Q: A glutamate sits in a loop beside a hydrophobic patch on this target, a BrnT family toxin. What suits a nanobody facing that site?

The target is: MFEWDEEKNRSNIRKHGVGFQTAIRIFEGAVLSWVDERAAYGETRYHSIGQIEGIVFLAVIHTDRAGRTRIISARPANRRERKRYDEEIRKRTEP

The starting nanobody is: EVQLVESGGGLVQAGGSLRLSCVASGIGANINAMAWYRQPPGNERDWVATIMATIIHYADSVKGRFTVSRDNAKNTLYLQMNSLEPEDTATYYCWDILRGIWGQGTLVTVSS

A model of the two together, with the target as the first chain:
């Protein structure tokens, strides 16, 4: 279950061209996640890298709210993030 | 390096139609994640539409009137604009979402 602030979604679209309704599709496949070190007071935030339809990489910041995943921001994954994703996902599939 | 070149802008009467093109060229060029933005005279750049893989979203102000499509063989993104209104007057830009690269823009003027 996903949720977000619509004002944040509109701002994200204006800034990055990415809507949260599209961004949540990365969770349909393999996702590399870690804790965002810049997390706000008293709230753990996660940084997730995943793919849209196998060809577009996005980086999504999110938090957990009572069993729901709250989307905070989404943008294109940068080269370092994509490389990290490829390396970590390869480890999961090696014999 | 990747370059984006828009074309197809011009003067059109209200109610008319126009098709814009955005050609991506250069090593590694692709159109997998692209957006259209527009900048009305004297205003900030506004989002128009995004195409990401097969997923397309439109701004409410253009939904039902504008259609995005692509031709992967030509590395070309299209914006079909129908039922044009004077408030659609703007310089239209394509934007490569993944690379953060803008085209030079193409001017669309819609007269009453």
């Amino acid at each position: 279950m996903f949720e977000w602030d619509e004002e944040k979604n509109r701002s994200n679209i204006r800034k990055h061209g990415v809507g949260f309704q599209t961004a949540i599709r990365i969770f349909e496949g393999a996702v590399l996640s870690w804790v965002d070190e810049r997390a706000a007071y008293g709230e753990t935030r996660y940084h997730s890298i995943g793919q849209i339809e196998g060809i577009v990489f996005l980086a999504v910041i999110h938090t957990d709210r009572a069993g729901r995943t709250r989307i905070i921001s989404a943008r294109p994954a940068n080269r370092r993030e994509r490389k990290r994703y490829d390396e970590e996902i390869r480890k999961r599939t090696e014999p | 390096e990747v370059q984006l070149v828009e074309s197809g802008g011009g003067l059109v009467q209200a109610g008319g139609s126009l098709r814009l093109s955005c050609v991506a060229s250069g090593i590694g060029a692709n159109i997998n994640a692209m957006a259209w933005y527009r900048q009305p005279p004297g205003n900030e750049r506004d989002w128009v539409a995004t195409i990401m893989a097969t997923i397309i979203h439109y701004a409410d102000s253009v939904k039902g009137r504008f259609t995005v499509s692509r031709d992967n063989a030509k590395n070309t993104l299209y914006l079909q604009m129908n039922s044009l209104e004077p408030e659609d007057t703007a310089t239209y830009y394509c934007w490569d979402i993944l690379r953060g690269i803008w085209g030079q823009g193409t001017l669309v003027t819609v007269s009453s």

A: The structures and binding effects are all predictions, and experiments might show otherwise. Numbering runs sequentially along each chain. Initially, CDR2 meets that glutamate, target Glu53, and the patch around target Ile52, Ile55 and Val56. CDR1 borders the patch, CDR3 reaches target His16 and Pro76, and the framework touches target Ile13.

Q: What do T54S, I55L and L98I do?

A: Together they are predicted to stabilize the complex, and this variant becomes the running best. In CDR2, Ser54 keeps threonine's hydrogen bonds to target Glu53 without its packing, while Leu55 stays against target Arg25 and trades Thr22 for Ile52. In CDR3, Ile98 still touches target Pro76. No single substitution can be credited.

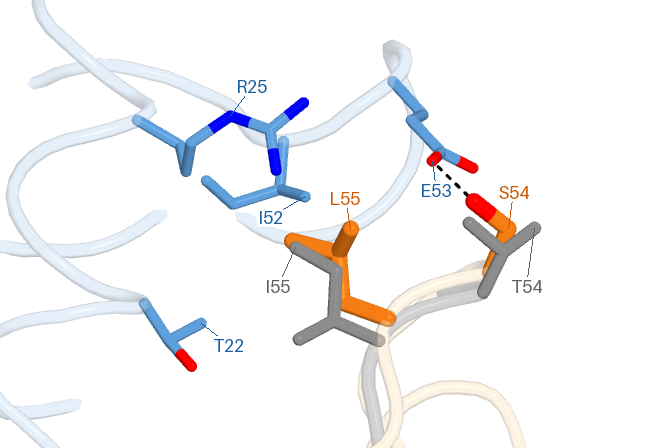
I55L and T54S beside target Thr22, Arg25, Ile52 and Glu53, with old side chains gray, new ones orange and target residues blue. Only one of the repeated predictions is pictured each time, with dashes for its possible hydrogen bonds; a bond that most other predictions lack is treated as absent in the text.

Q: And adding N32A and S54G?

A: That is predicted to destabilize the complex greatly. Binder Asn32 lies against target Ile55, and Ser54 hydrogen-bonds to target Glu53. Trimming both may remove that support, but the variant has no reliable placement to inspect.

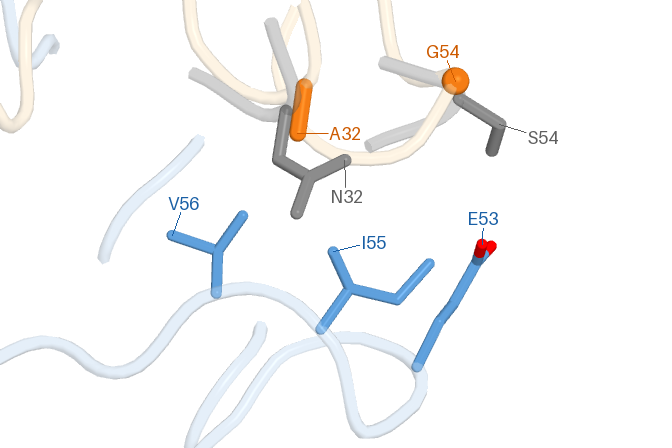
N32A and S54G near target Glu53, Ile55 and Val56.

Q: What about A53S with I98F?

A: Strong destabilization is predicted, with no dependable binding geometry. Binder Ala53 rests on target Glu53 and Ile55, where serine may be too polar. Alternatively, phenylalanine may be too bulky for isoleucine's place against target Pro76.

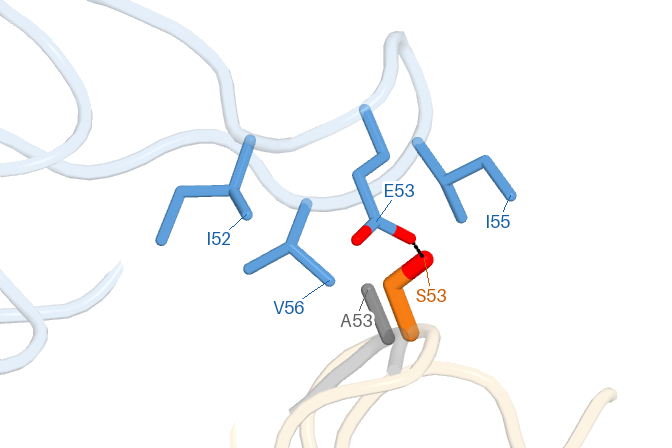
A53S among target Ile52, Glu53, Ile55 and Val56.

Q: How do A53E, S54T and H57Y fare?

A: They are predicted to destabilize the complex severely, leaving its arrangement uncertain. The new glutamate could repel target Glu53, and tyrosine could disrupt histidine's hydrogen bond to target Thr22. Threonine is less suspect, since the starting binder accommodates it.

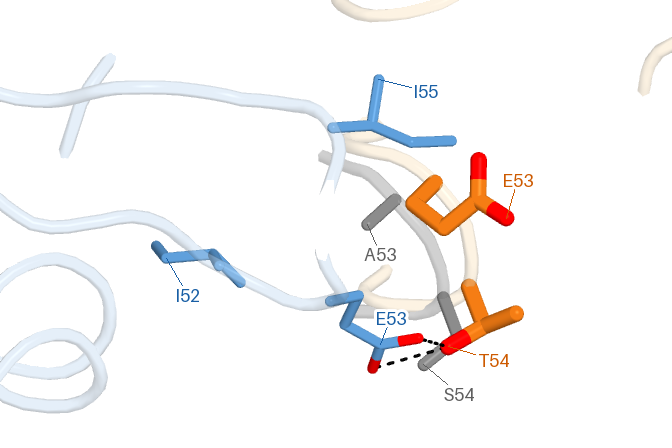
A53E and S54T beside target Ile52, Glu53 and Ile55.

Q: Suppose S54G comes with N32E?

A: The predicted result is a large destabilization. Binder Glu32 still touches target Ile55, but Gly54 loses serine's hydrogen bonds to target Glu53. Binder Ala33, Ala53 and Leu55 also lose contacts with the hydrophobic patch, although Ile98 gains target Val56. The serine may help seat its neighbors, but no variant changes it alone.

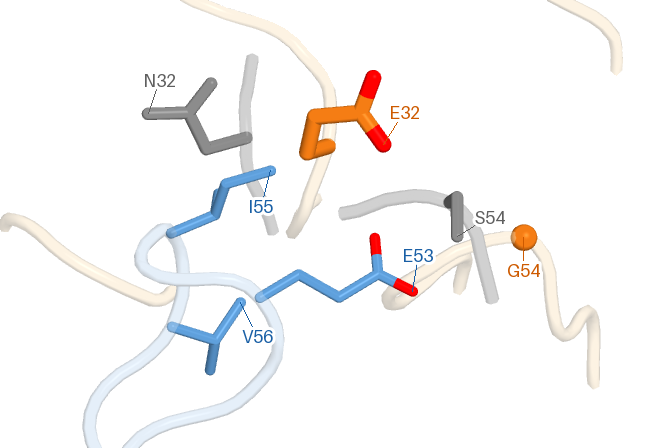
N32E and S54G with target Glu53, Ile55 and Val56.

Q: What happens with A53V and H57E?

A: This pair is predicted to stabilize the complex and is carried forward. Binder Val53 keeps alanine's contacts and adds target Ile52 and Val56, plausibly filling the hydrophobic patch better. Binder Glu57 preserves the hydrogen bond to target Thr22 and may also contribute.

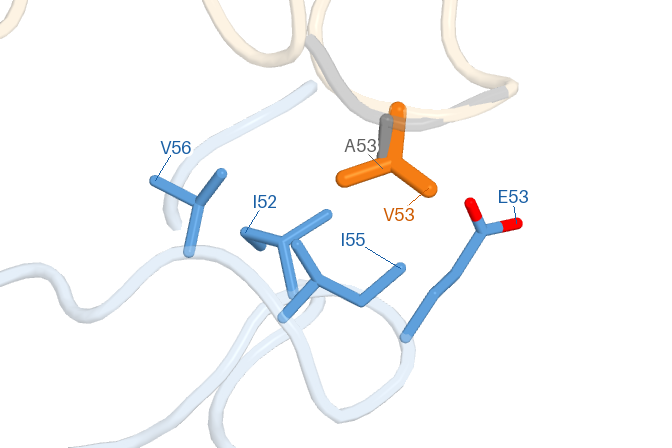
A53V among target Ile52, Glu53, Ile55 and Val56.

Q: From there, A33N and S54L?

A: They are predicted to destabilize the complex sharply, and no trustworthy pose emerges. Asparagine puts a polar group where binder Ala33 meets target Val56, while leucine lacks serine's hydroxyl for bonding to target Glu53. Either could be responsible.

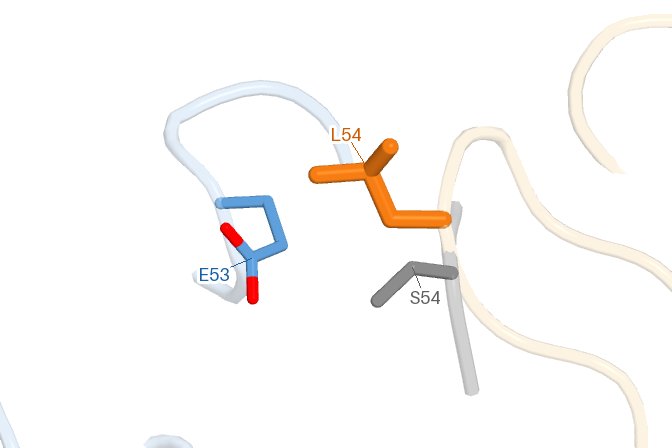
S54L beside target Glu53.

Q: What of A33V with L55G?

A: Again, a large destabilization is predicted, and the new contacts are unclear. Valine might crowd target Val56, and glycine removes the side chain that spans target Arg25 and Ile52.

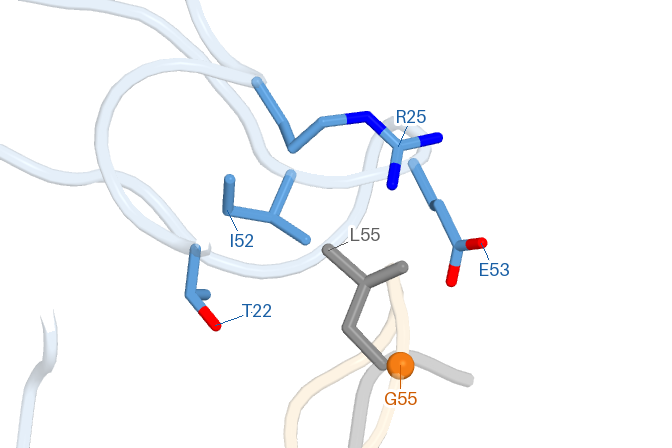
L55G, with the variant laid onto the earlier design's pose, near target Thr22, Arg25, Ile52 and Glu53.

Q: And M52I with G100K?

A: These are predicted to stabilize the complex, giving a new running best. Replacing methionine in CDR2, isoleucine keeps target Thr22, Ile52 and Val56, and exchanges Leu58 for Val18. Its branched shape may fit this surface better. Binder position 100 in CDR3 makes no lasting target contact before or after, so contacts cannot explain any contribution from lysine.

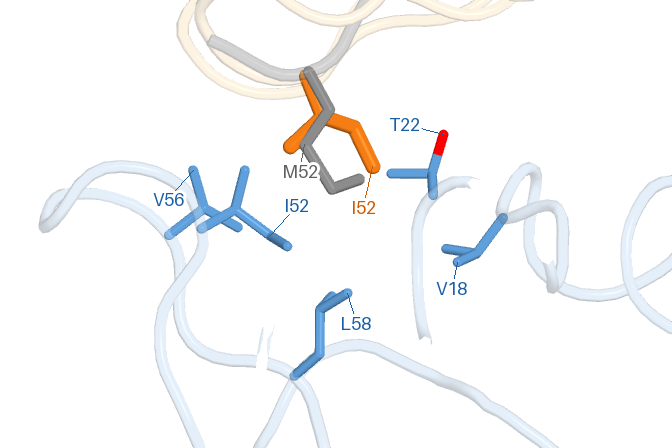
M52I among target Val18, Thr22, Ile52, Val56 and Leu58.

Q: What follows from T50Q, L55W and E57N?

A: The trio is predicted to destabilize the complex. Binder Gln50 loses threonine's hydrogen bond to the target Gly17 backbone and only grazes that loop. Trp55 gains a hydrogen bond to target Glu53 but leaves target Ile52. Asn57 bonds to target Gln21 and Thr22, giving up the Gly19 backbone. The new bonds apparently do not repay the losses.

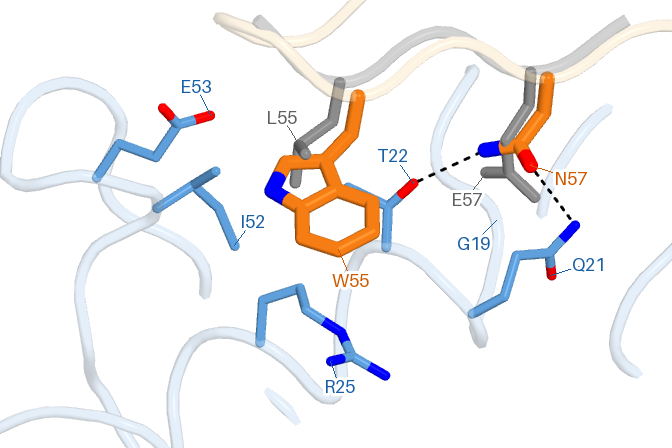
L55W and E57N near target Gly19, Gln21, Thr22, Arg25, Ile52 and Glu53.

Q: How about A33G and I97F?

A: Destabilization is predicted here too. Binder Gly33 loses alanine's contact with target Val56, although Ile98 picks that residue up. Binder Phe97 keeps target Pro76 but loses Gly17, suggesting that the ring fits less closely than isoleucine.

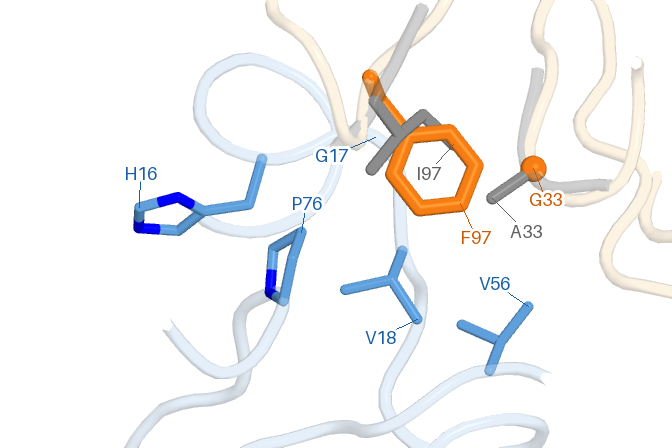
I97F and A33G with target His16, Gly17, Val56 and Pro76.

Q: Do V53I and L55V make a difference?

A: They are predicted to destabilize the complex. Binder Ile53, though larger, no longer reaches target Ile52, and the shorter Val55 loses target Arg25. Binder positions 32, 52 and 97 shed contacts as well. Shape seems to matter even among similar hydrophobic residues.

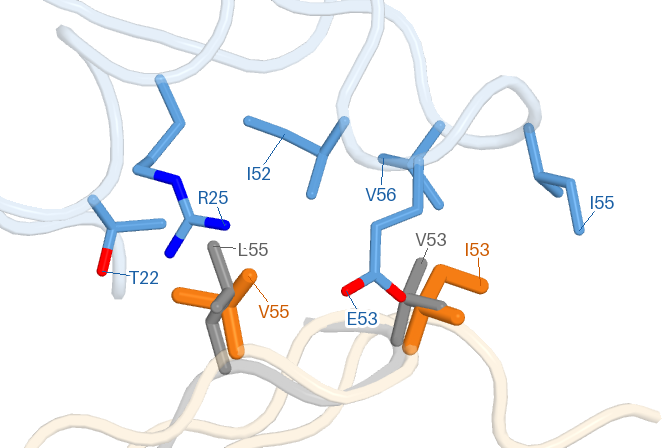
V53I and L55V near target Thr22, Arg25, Ile52 and Val56.

Q: What about E57F plus I98V?

A: This variant is predicted to destabilize the complex. Binder Phe57 leans on target Gln21, but its ring cannot make glutamate's hydrogen bonds to target Gly19 and Thr22. The smaller Val98 only brushes target Pro76. Both losses may count.

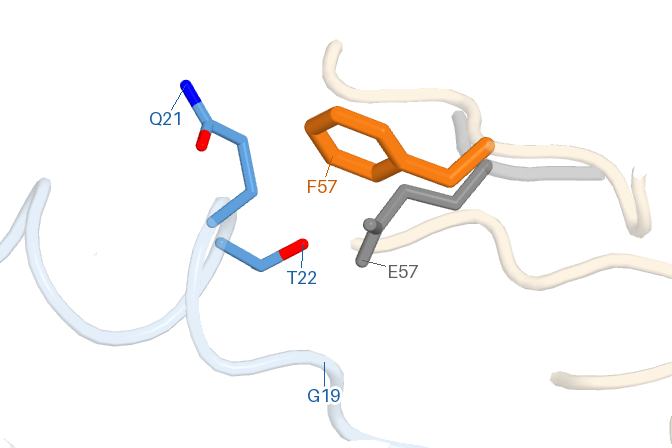
E57F beside target Gly19, Gln21 and Thr22.

Q: And I56T with I98L?

A: Predicted stability is essentially unchanged, so the running best stays. Binder position 56 has no consistent target contact with either side chain, and Leu98 meets target Pro76 as isoleucine does.

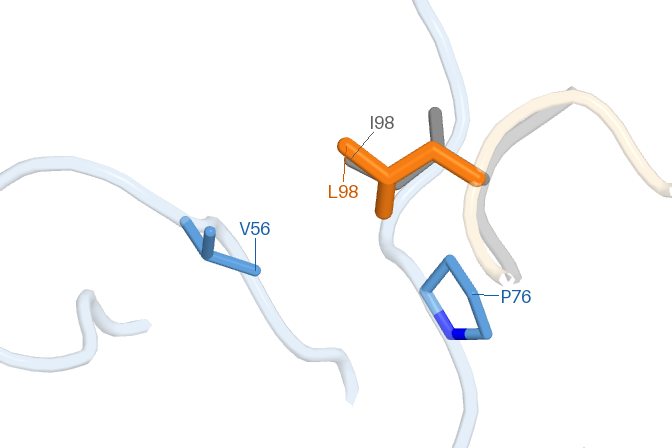
I98L near target Val56 and Pro76.

Q: What do N32V, W95K and I97Y do?

A: They are predicted to destabilize the complex greatly, with no credible docking arrangement. In the running best, Asn32 touches target Ile55, Trp95 lies against target His16, and Ile97 meets target Gly17 and Pro76. Swapping tryptophan's broad ring for a flexible, charged chain is one plausible cause.

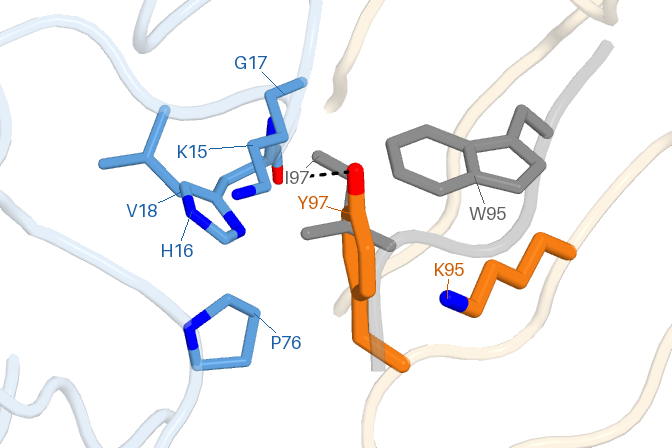
I97Y and W95K with target Lys15, His16, Gly17 and Pro76.

Q: How do N32G and L55R fare?

A: The pair is predicted to destabilize the complex. Binder Arg55 forms a salt bridge with target Glu53, but loses target Ile52 and sits near the like charge of target Arg25, which may offset the gain. Binder Gly32 loses target Ile55, and Ile98 leaves target Pro76.

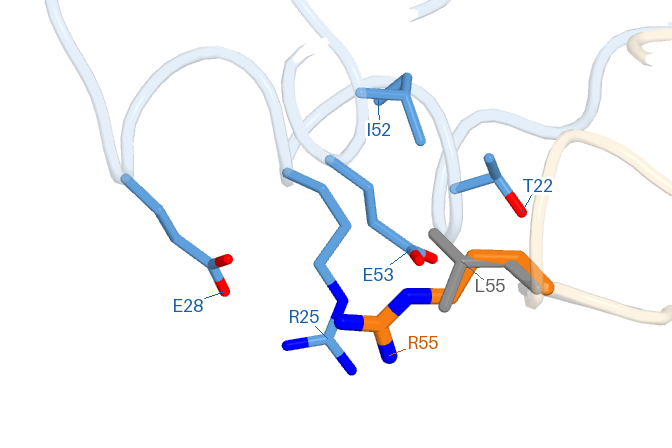
L55R among target Thr22, Arg25, Glu28, Ile52 and Glu53.

Q: Which design is best overall?

A: The one carrying M52I, A53V, T54S, I55L, H57E, L98I and G100K. Together these are predicted to stabilize the complex greatly relative to the start, with a confidently modelled interface.

Its sequence is: EVQLVESGGGLVQAGGSLRLSCVASGIGANINAMAWYRQPPGNERDWVATIIVSLIEYADSVKGRFTVSRDNAKNTLYLQMNSLEPEDTATYYCWDIIRKIWGQGTLVTVSS

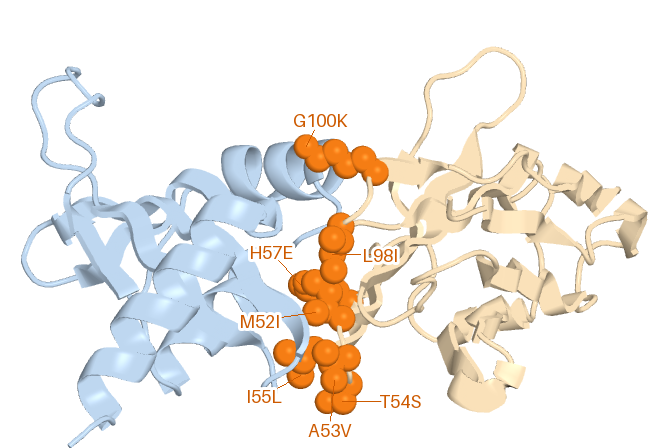
The whole final complex, with the target pale blue, the binder pale orange and side chains that differ from the start as orange spheres.

Q: What does this target want from a binder?

A: The predictions favor a closely fitted aliphatic CDR2, with Ile52, Val53 and Leu55 covering the patch around target Ile52 and Val56. Around it they favor hydrogen-bonding side chains: Thr50 for the target Gly17 backbone, a small hydroxyl residue at 54 for target Glu53, and Glu57 for target Gly19 and Thr22.

They also favor keeping binder Asn32 and Ala33 at the patch's edge, Trp95 on target His16, and Ile97 plus isoleucine or leucine at 98 on target Pro76. In the unaltered framework, Tyr37 and Trp47 meet target Ile13, while Glu44 and Asp46 form salt bridges with target Arg14.

Because substitutions come in groups, rules for single positions are inferences. Still, the predictions argue against glycine at contact positions, polar residues at binder position 53, losing the hydroxyl at 54, positive charge beside target Arg25, and aromatic rings in place of the fitted aliphatic or hydrogen-bonding side chains.